The target is a bacterial ClpX-type ZB domain-containing protein, and the sequence used here may represent a single domain of it.

Target sequence: MNKEKNLEVIESLQKTVEQMKIDDIEESPESAYESFQCQCCGEEKFLAGSVTYNEHLLCNECVLTAEISFALDKIKNIDELIASMEDKRFDNVYNSIFEQDDNANN

The site combines a helical stretch, bearing both acidic and hydrophobic side chains, with a short segment of strand and loop. The binder is a nanobody of 118 residues.

Starting sequence: QVQLQESGGGLVQPGGSLRLSCAASGFTFSIPVMSWVRQAPGEGREWVSSISESSRRAYYADSVKGRFTIARDNVKNTLYLLMDSLKSDDTAVYYCARSGSDRGVLSWGQGTQVTVSS

Modelled complex:
Amino acid sequence: MNKEKNLEVIESLQKTVEQMKIDDIEESPESAYESFQCQCCGEEKFLAGSVTYNEHLLCNECVLTAEISFALDKIKNIDELIASMEDKRFDNVYNSIFEQDDNANN
Amino acid sequence: QVQLQESGGGLVQPGGSLRLSCAASGFTFSIPVMSWVRQAPGEGREWVSSISESSRRAYYADSVKGRFTIARDNVKNTLYLLMDSLKSDDTAVYYCARSGSDRGVLSWGQGTQVTVSS
């Protein structure tokens, strides 16, 4: 019962959040190729479909994660999601700058 | 615009201790990684230590593990490096570093000189 309701909610949010990205590109075509560093996952993302939550700019993928997490009562505020992603943000920066790729790829 | 200012270096004898500080100013959002990097005369940069936003994760180069401690105070926006059991090989300019707005590029300050000599 709850699994079917959760799937319907997830599917509805996926469609809505994707449509937000499409709408942003229609209104501001440059948003499809202007990039920023997502304050949730730490990855380089395009501006289309991004949303600010409590002064944190999240990419379209993290917006979807946030909205699903809110809808399923997994988080009470956006700071909980952002804190849960700290390791991913660390790894994205640390691995790209300080990880010894020279030993692995050279 | 974020600015980094290192301090606390000096001349110490082998076995001595120092605490380096790095004051960060002008930032408008969380910095996922803060680090110490050092450069000895005539050598390349050497990564020393990194710390996460909440200080839950801290990593050290093998050459300093057990002797150095990285700490971060987000209220004061200050990064620290507590150095114990200093050796002559630790002589270097120490830089505080963070990821900048140019992705994959570190921003660092002017550095602070640490000299370990008898």
């Amino acid at each position: 019962m709850n699994k079917e309701k959760n799937l319907e909610v997830i599917e509805s949010l996926q469609k809505t959040v994707e449509q937000m990205k499409i709408d942003d590109i229609e209104e501001s075509p440059e948003s499809a190729y202007e990039s920023f560093q997502c304050q949730c996952c730490g990855e380089e993302k395009f501006l289309a479909g991004s949303v600010t939550y409590n002064e944190h700019l999240l990419c379209n993928e993290c917006v979807l994660t946030a909205e699903i997490s809110f809808a399923l009562d997994k988080i009470k505020n956006i700071d909980e999601l952002i804190a849960s992603m700290e390791d991913k943000r660390f790894d994205n920066v640390y691995n790209s700058i300080f990880e010894q790729d020279d030993n692995a790829n050279n | 615009q974020v600015q980094l200012q290192e301090s606390g270096g000096g001349l110490v004898q082998p076995g001595g201790s120092l605490r380096l500080s790095c004051a960060a100013s002008g930032f408008t959002f969380s910095i996922p990684v803060m680090s110490w990097v050092r450069q000895a005369p005539g050598e390349g940069r050497e990564w020393v230590s990194s710390i996460s936003e909440s200080s839950r994760r801290a990593y050290y180069a093998d050459s300093v593990k057990g002797r150095f401690t990285i700490a971060r105070d987000n209220v004061k926006n200050t990064l620290y490096l507590l150095m114990d059991s200093l050796k002559s090989d630790d002589t270097a300019v120490y830089y505080c570093a963070r990821s900048g707005s140019d992705r994959g590029v570190l921003s660092w300050g002017q550095g602070t000189q640490v000299t370990v000599s008898s």

Each chain is numbered sequentially, without an antibody numbering scheme. All structures and binding effects described here are computed, not measured.

## Step 1: E53G + A58I

The predicted effect of E53G + A58I is strongly positive, and this variant becomes the current lead. The starting design has no reliable pose, whereas G53 now forms a backbone hydrogen bond to target E86, and I58 grazes target F90. Removing a negative charge near E86 plausibly helps, although neither edit is tested alone.

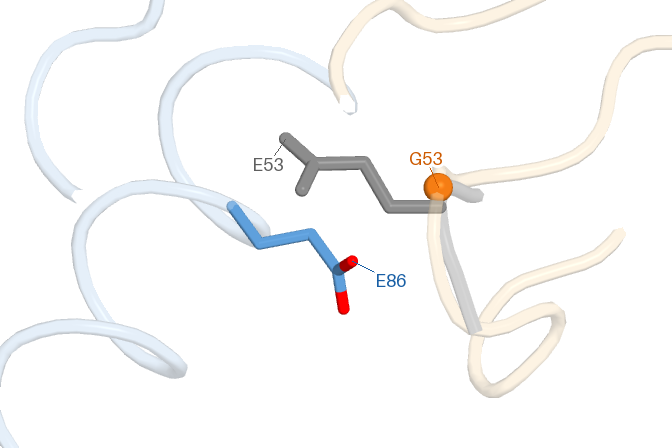
E53G near target E86, with the old binder overlaid on the new pose, the old side chain gray, the new residue orange and the target blue. In every panel, a dashed line is a polar contact in that particular model; a bond that most other predictions lack is treated as absent in the text.

## Step 2: G53R

G53R has a strongly negative predicted effect and is dropped. Where glycine bonds to target E86, arginine leaves the binder without a dependable placement, suggesting that there is little room for a long side chain.

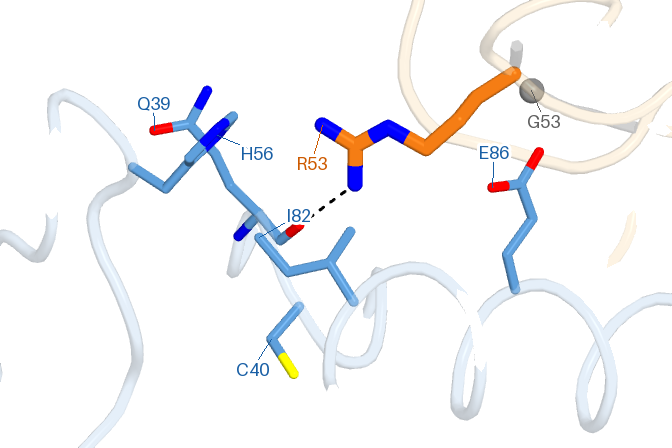
G53R with target Q39, C40, H56, I82 and E86.

## Step 3: Y59I + S99N

For Y59I + S99N the predicted effect is positive, and both edits are kept. Like the tyrosine, I59 rests against target F90, Y94 and F98, while N99 packs against target V93, which serine only brushes. Either edit may improve the fit to this hydrophobic face.

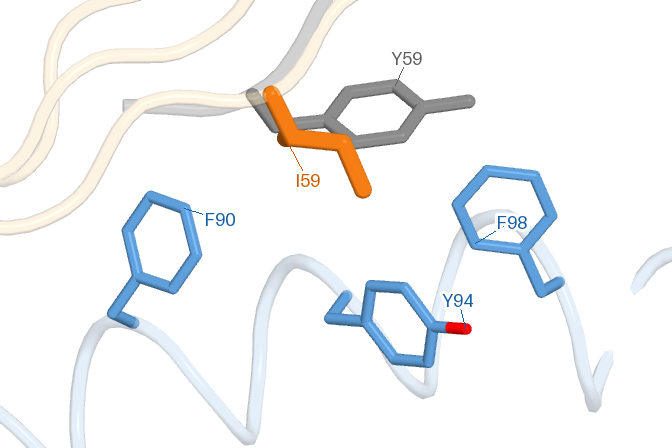
Y59I beside target F90, Y94 and F98.

## Step 4: R103G

R103G joins the current lead with a positive predicted effect. This CDR3 arginine has no lasting target contact, and glycine only skims target N92, V93 and S96. The benefit may therefore come from shedding bulk or charge, or from a freer backbone.

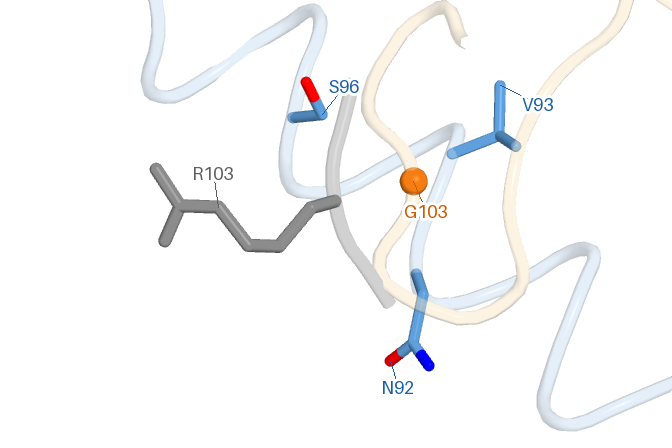
R103G near target N92, V93 and S96, with the old binder overlaid on the new pose.

## Step 5: V33A + R57N

The predicted effect of V33A + R57N is neutral, so the current lead stands. In CDR1, A33 retains target F90 but loses R89 and V93. In CDR2, N57 gives up salt bridges to target D87 and D91. Nearby contacts are both lost and gained, and a new hydrogen bond from binder S52 to target E86 may partly compensate.

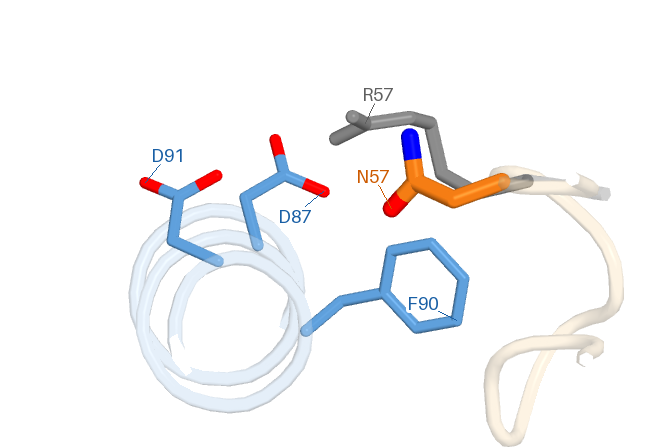
R57N with target D87, F90 and D91.

## Step 6: I51R + S54K

I51R + S54K is set aside, its predicted effect being negative. Binder position 51 remains marginal to target F90, while K54 loses serine's side-chain hydrogen bond to target E86. Binder R56 also loses its salt bridges to target E86 and D87, and new hydrogen bonds elsewhere apparently fail to make up the difference.

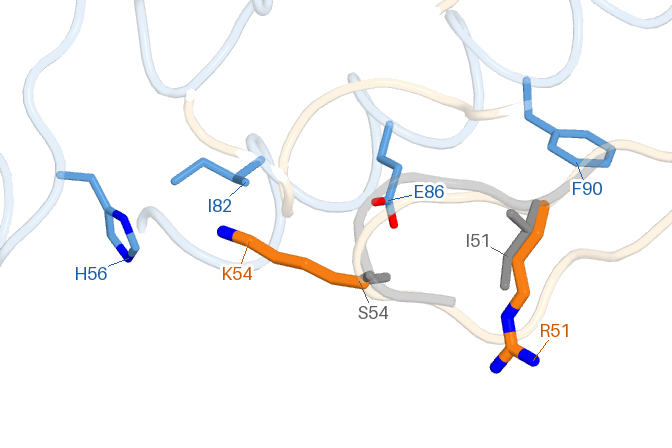
S54K + I51R with target H56, I82, E86 and F90.

## Step 7: S52Y

With S52Y the predicted effect is strongly negative, and serine stays. S52 lies against target E86 and F90, but the tyrosine variant has no credible pose. The ring is probably too large for this close approach.

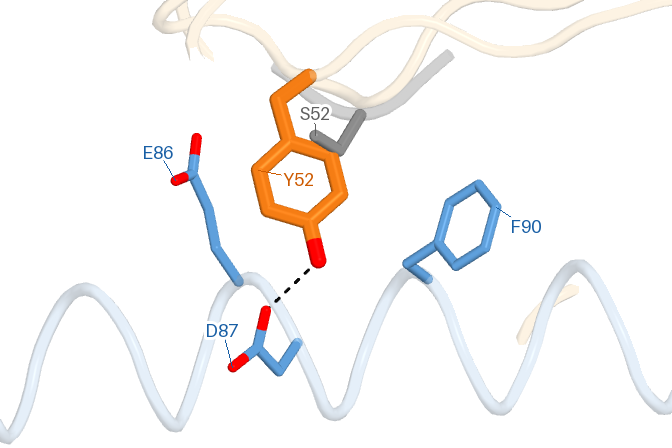
S52Y beside target E86, D87 and F90.

## Step 8: T28Y + S52T

T28Y + S52T gives a negative predicted effect and is not kept. In CDR1, Y28 trades a side-chain hydrogen bond to target Q37 for packing against Q37 and Q39. T52 still meets target E86 and F90, though its added methyl group may crowd them. Either edit could be responsible.

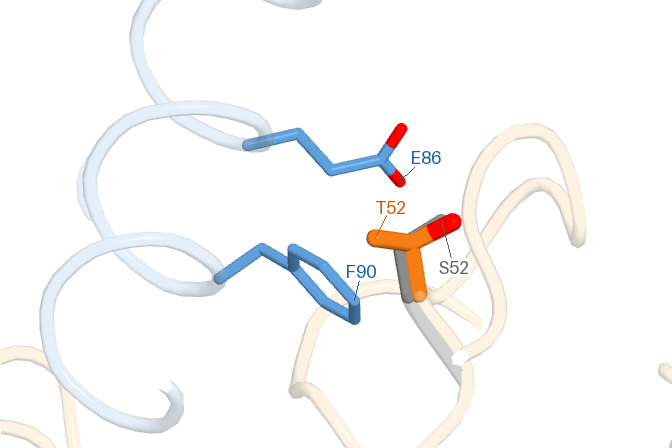
S52T beside target E86 and F90.

## Step 9: I51L + S54D

The predicted effect of I51L + S54D is negative, leaving the current lead unchanged. L51, like isoleucine, scarcely reaches target F90. D54 keeps the hydrogen bonds to target E86 but brings a like charge close to it, and binder S52 packing and the R56 salt bridge to that glutamate are lost. Repulsion is a likely cause.

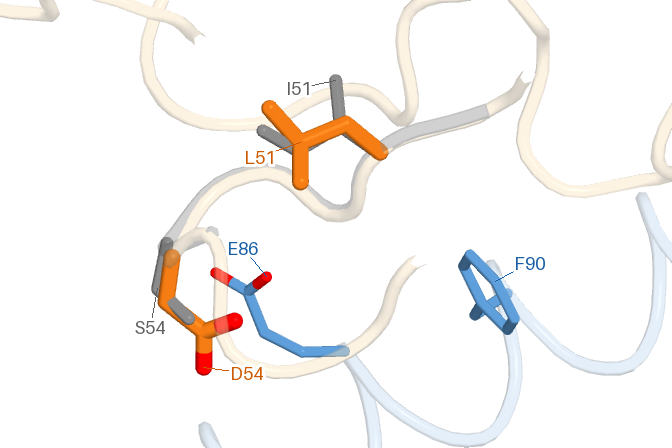
S54D + I51L with target E86 and F90.

## Step 10: R57K

R57K is neutral in predicted effect and is not adopted. Lysine preserves the salt bridge to target D91 and the packing against F90, while merely resting against D87. The bridge from this position to D87 thus seems dispensable.

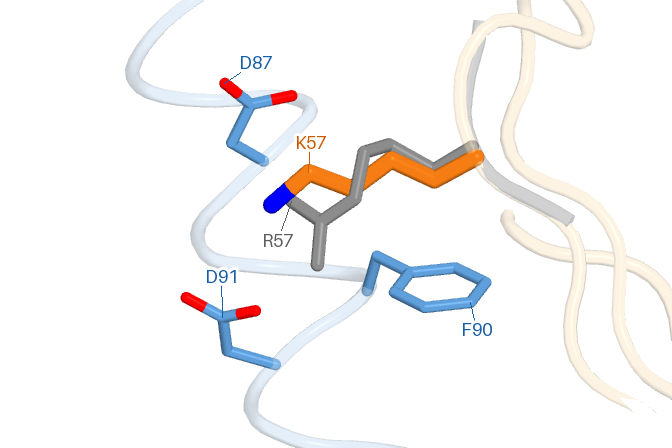
R57K with target D87, F90 and D91.

## Step 11: P32D + S101T

P32D + S101T has a positive predicted effect, and both edits enter the current lead. D32 hydrogen-bonds to target Q37, where proline has no stable contact. T101 keeps serine's bonds to target E43 and N92 and extends its packing from R89 to G42 and E43. Binder I31 also gains a backbone hydrogen bond to target R89. Together, the edits appear to secure the strand side of the site.

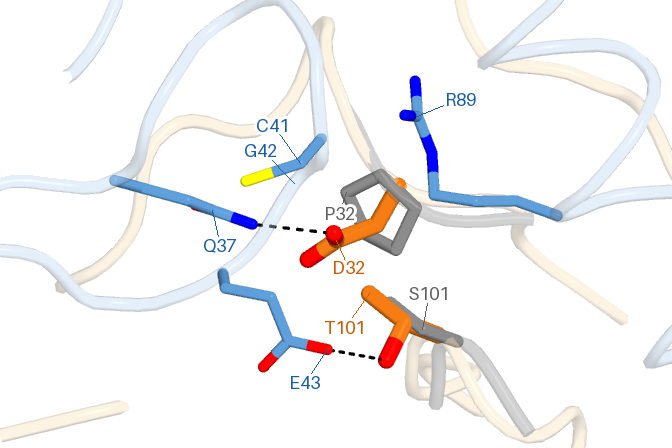
S101T + P32D with target Q37, C41, G42, E43 and R89.

## Step 12: T28H + T101V

For T28H + T101V the predicted effect is neutral, and both threonines remain. H28 reproduces the contacts with target Q37. V101, shaped much like threonine, retains the packing but loses the hydrogen bond to target E43, suggesting that shape matters more here than the hydroxyl.

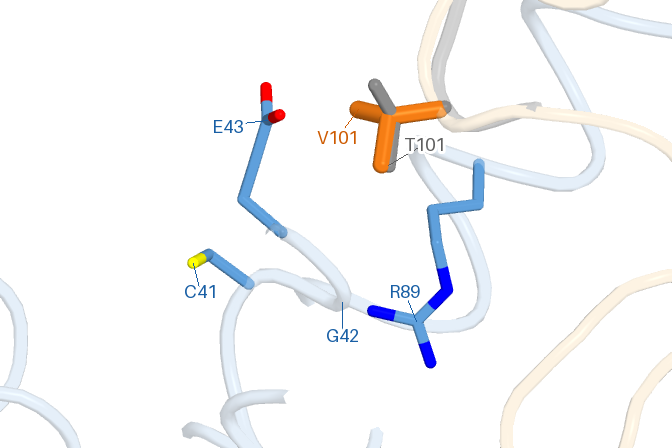
T101V with target C41, G42, E43 and R89.

## Step 13: R98Q

R98Q has a neutral predicted effect and is not carried forward. The CDR3 arginine only grazes target Q37, and glutamine makes no persistent contact, consistent with a peripheral position.

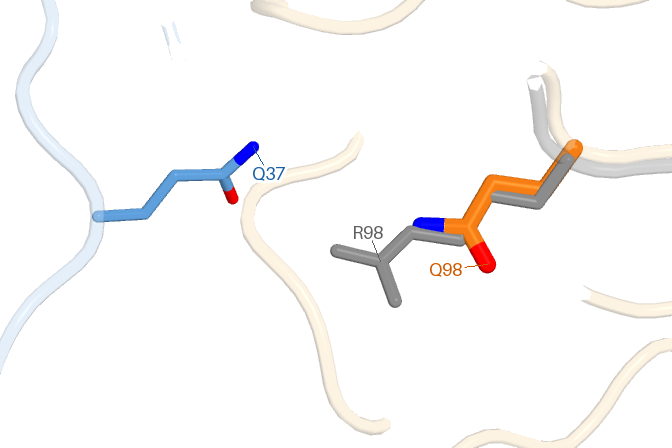
R98Q near target Q37.

## Step 14: R98T + T101N

The predicted effect is negative for R98T + T101N, which is discarded. T98 has no stable target contact. N101 bonds to the backbone of target C41 but loses G42 and E43, and binder I31 loses its bond to target R89. A poorer fit at position 101 is plausible, though the edit is not isolated.

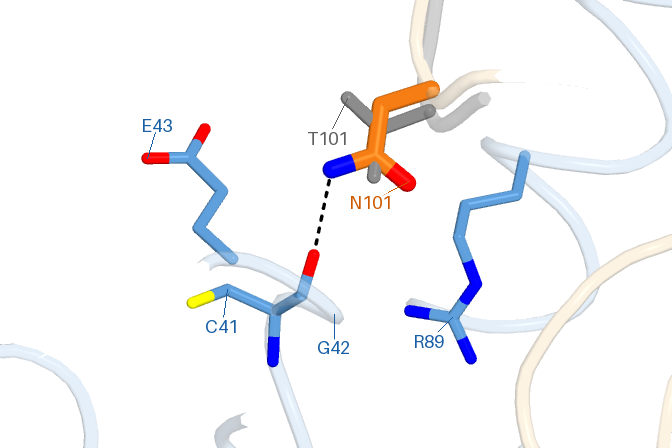
T101N with target C41, G42, E43 and R89.

## Step 15: S50I + T101Y

S50I + T101Y yields a negative predicted effect, so neither edit is retained. I50 packs more fully than serine against target F90, V93 and I97. Y101 reaches target K88 but forfeits the G42 contact and the E43 hydrogen bond. Either larger side chain may disturb the fit.

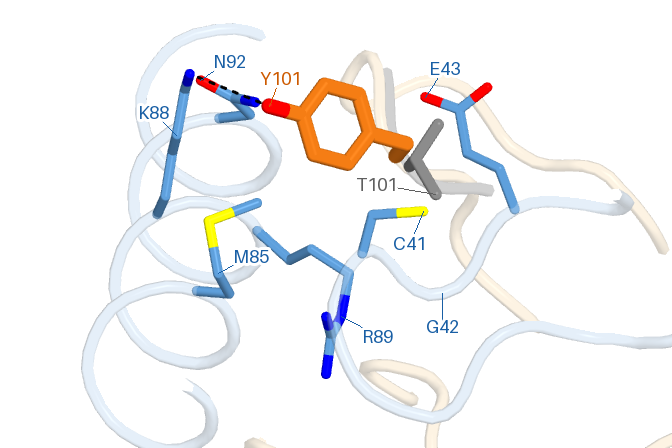
T101Y with target residues including G42, E43, K88 and R89.

## Step 16: V33M + T101H

V33M + T101H is dropped with a strongly negative predicted effect. M33 meets the same target residues as valine. H101 hydrogen-bonds to the backbone of target G42 instead of to E43, and the bond from binder I31 to target R89 disappears. Crowding is possible, but the contacts do not explain so large a decline.

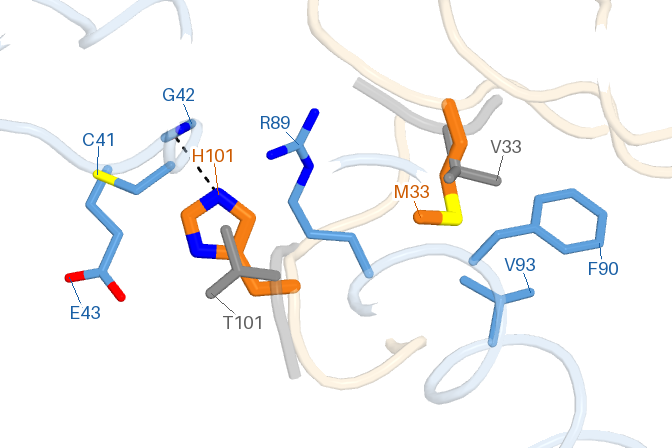
T101H + V33M with target residues including G42, E43, R89, F90 and V93.

## Step 17: S52L + I58L

With S52L + I58L the predicted effect is negative, and the current lead holds. L58 stays at the fringe of target F90. L52 still contacts target E86 and F90, but binder G53 and S54 lose their backbone bonds to E86, as though leucine pushes the loop away.

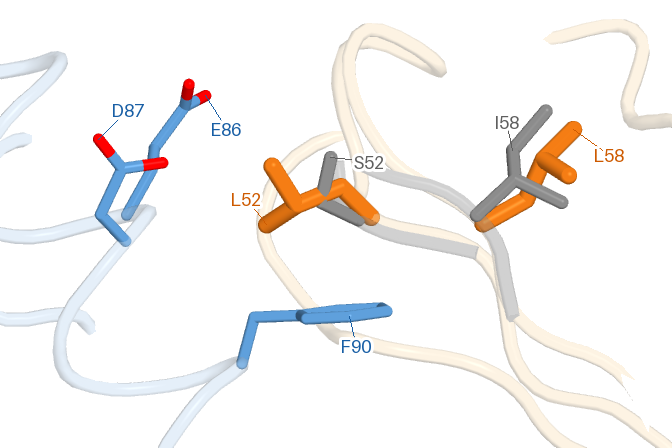
S52L + I58L with target E86, D87 and F90.

## Step 18: T28Q + I58N

T28Q + I58N, neutral in predicted effect, is not taken up. Q28 loses the backbone bond to target Q37 but still packs there, and N58 touches target F90 as lightly as isoleucine does. Both positions appear fairly tolerant.

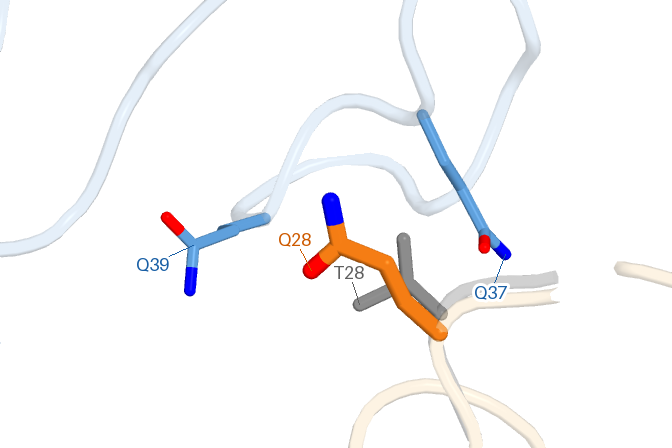
T28Q beside target Q37 and Q39.

## Step 19: R57F

The predicted effect of R57F is negative, and arginine is retained. Phenylalanine lies against target D87 and F90 without salt bridges, and binder R56 loses its bond to the backbone of target A83. Step 5 tolerates similar losses, so the cost may lie in placing a bulky nonpolar ring beside acidic residues.

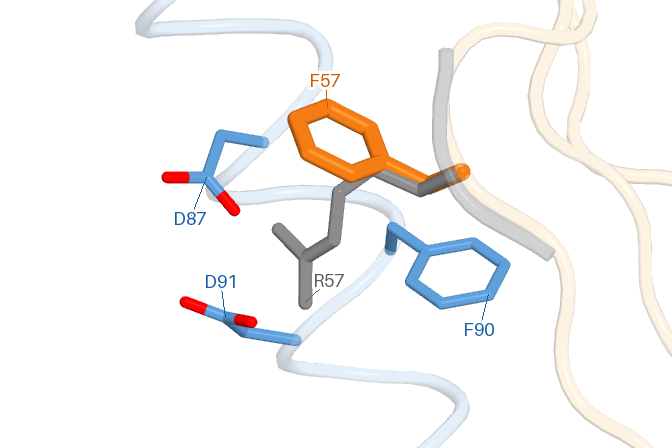
R57F with target D87, F90 and D91.

## The resulting design and the target's preferences

The best design carries P32D + E53G + A58I + Y59I + S99N + S101T + R103G. It ranks far above the start, and its interface is predicted with confidence.

Final sequence: QVQLQESGGGLVQPGGSLRLSCAASGFTFSIDVMSWVRQAPGEGREWVSSISGSSRRIIYADSVKGRFTIARDNVKNTLYLLMDSLKSDDTAVYYCARNGTDGGVLSWGQGTQVTVSS

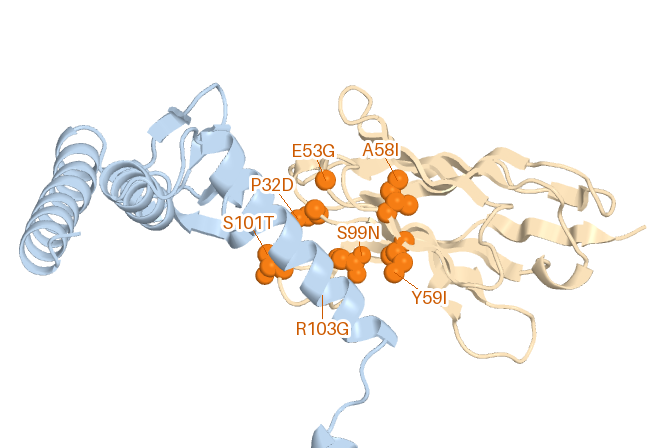
The final complex, with the target pale blue, the binder pale orange and side chains that differ from the start as orange spheres.

The predictions favor a compact CDR2 around target E86, with serine at binder position 52, glycine at 53 and a small hydrogen-bonding residue at 54. Binder R56 and R57 pair with target E86, D87 and D91, although position 57 also accepts lysine or, alongside V33A, asparagine. Binder V33, I59, N99 and framework W47 cover the hydrophobic helical face. On the strand side, binder T28, I31 and D32 engage target Q37, while a small branched residue at 101, threonine or valine, appears best suited to target G42 and E43. Glycine is preferred to arginine at binder position 103.

The predictions most clearly disfavor bulk at binder positions 52 and 53, and also count against phenylalanine at 57. Evidence from paired edits argues more tentatively against either charge at 54 and against asparagine or aromatic rings at 101.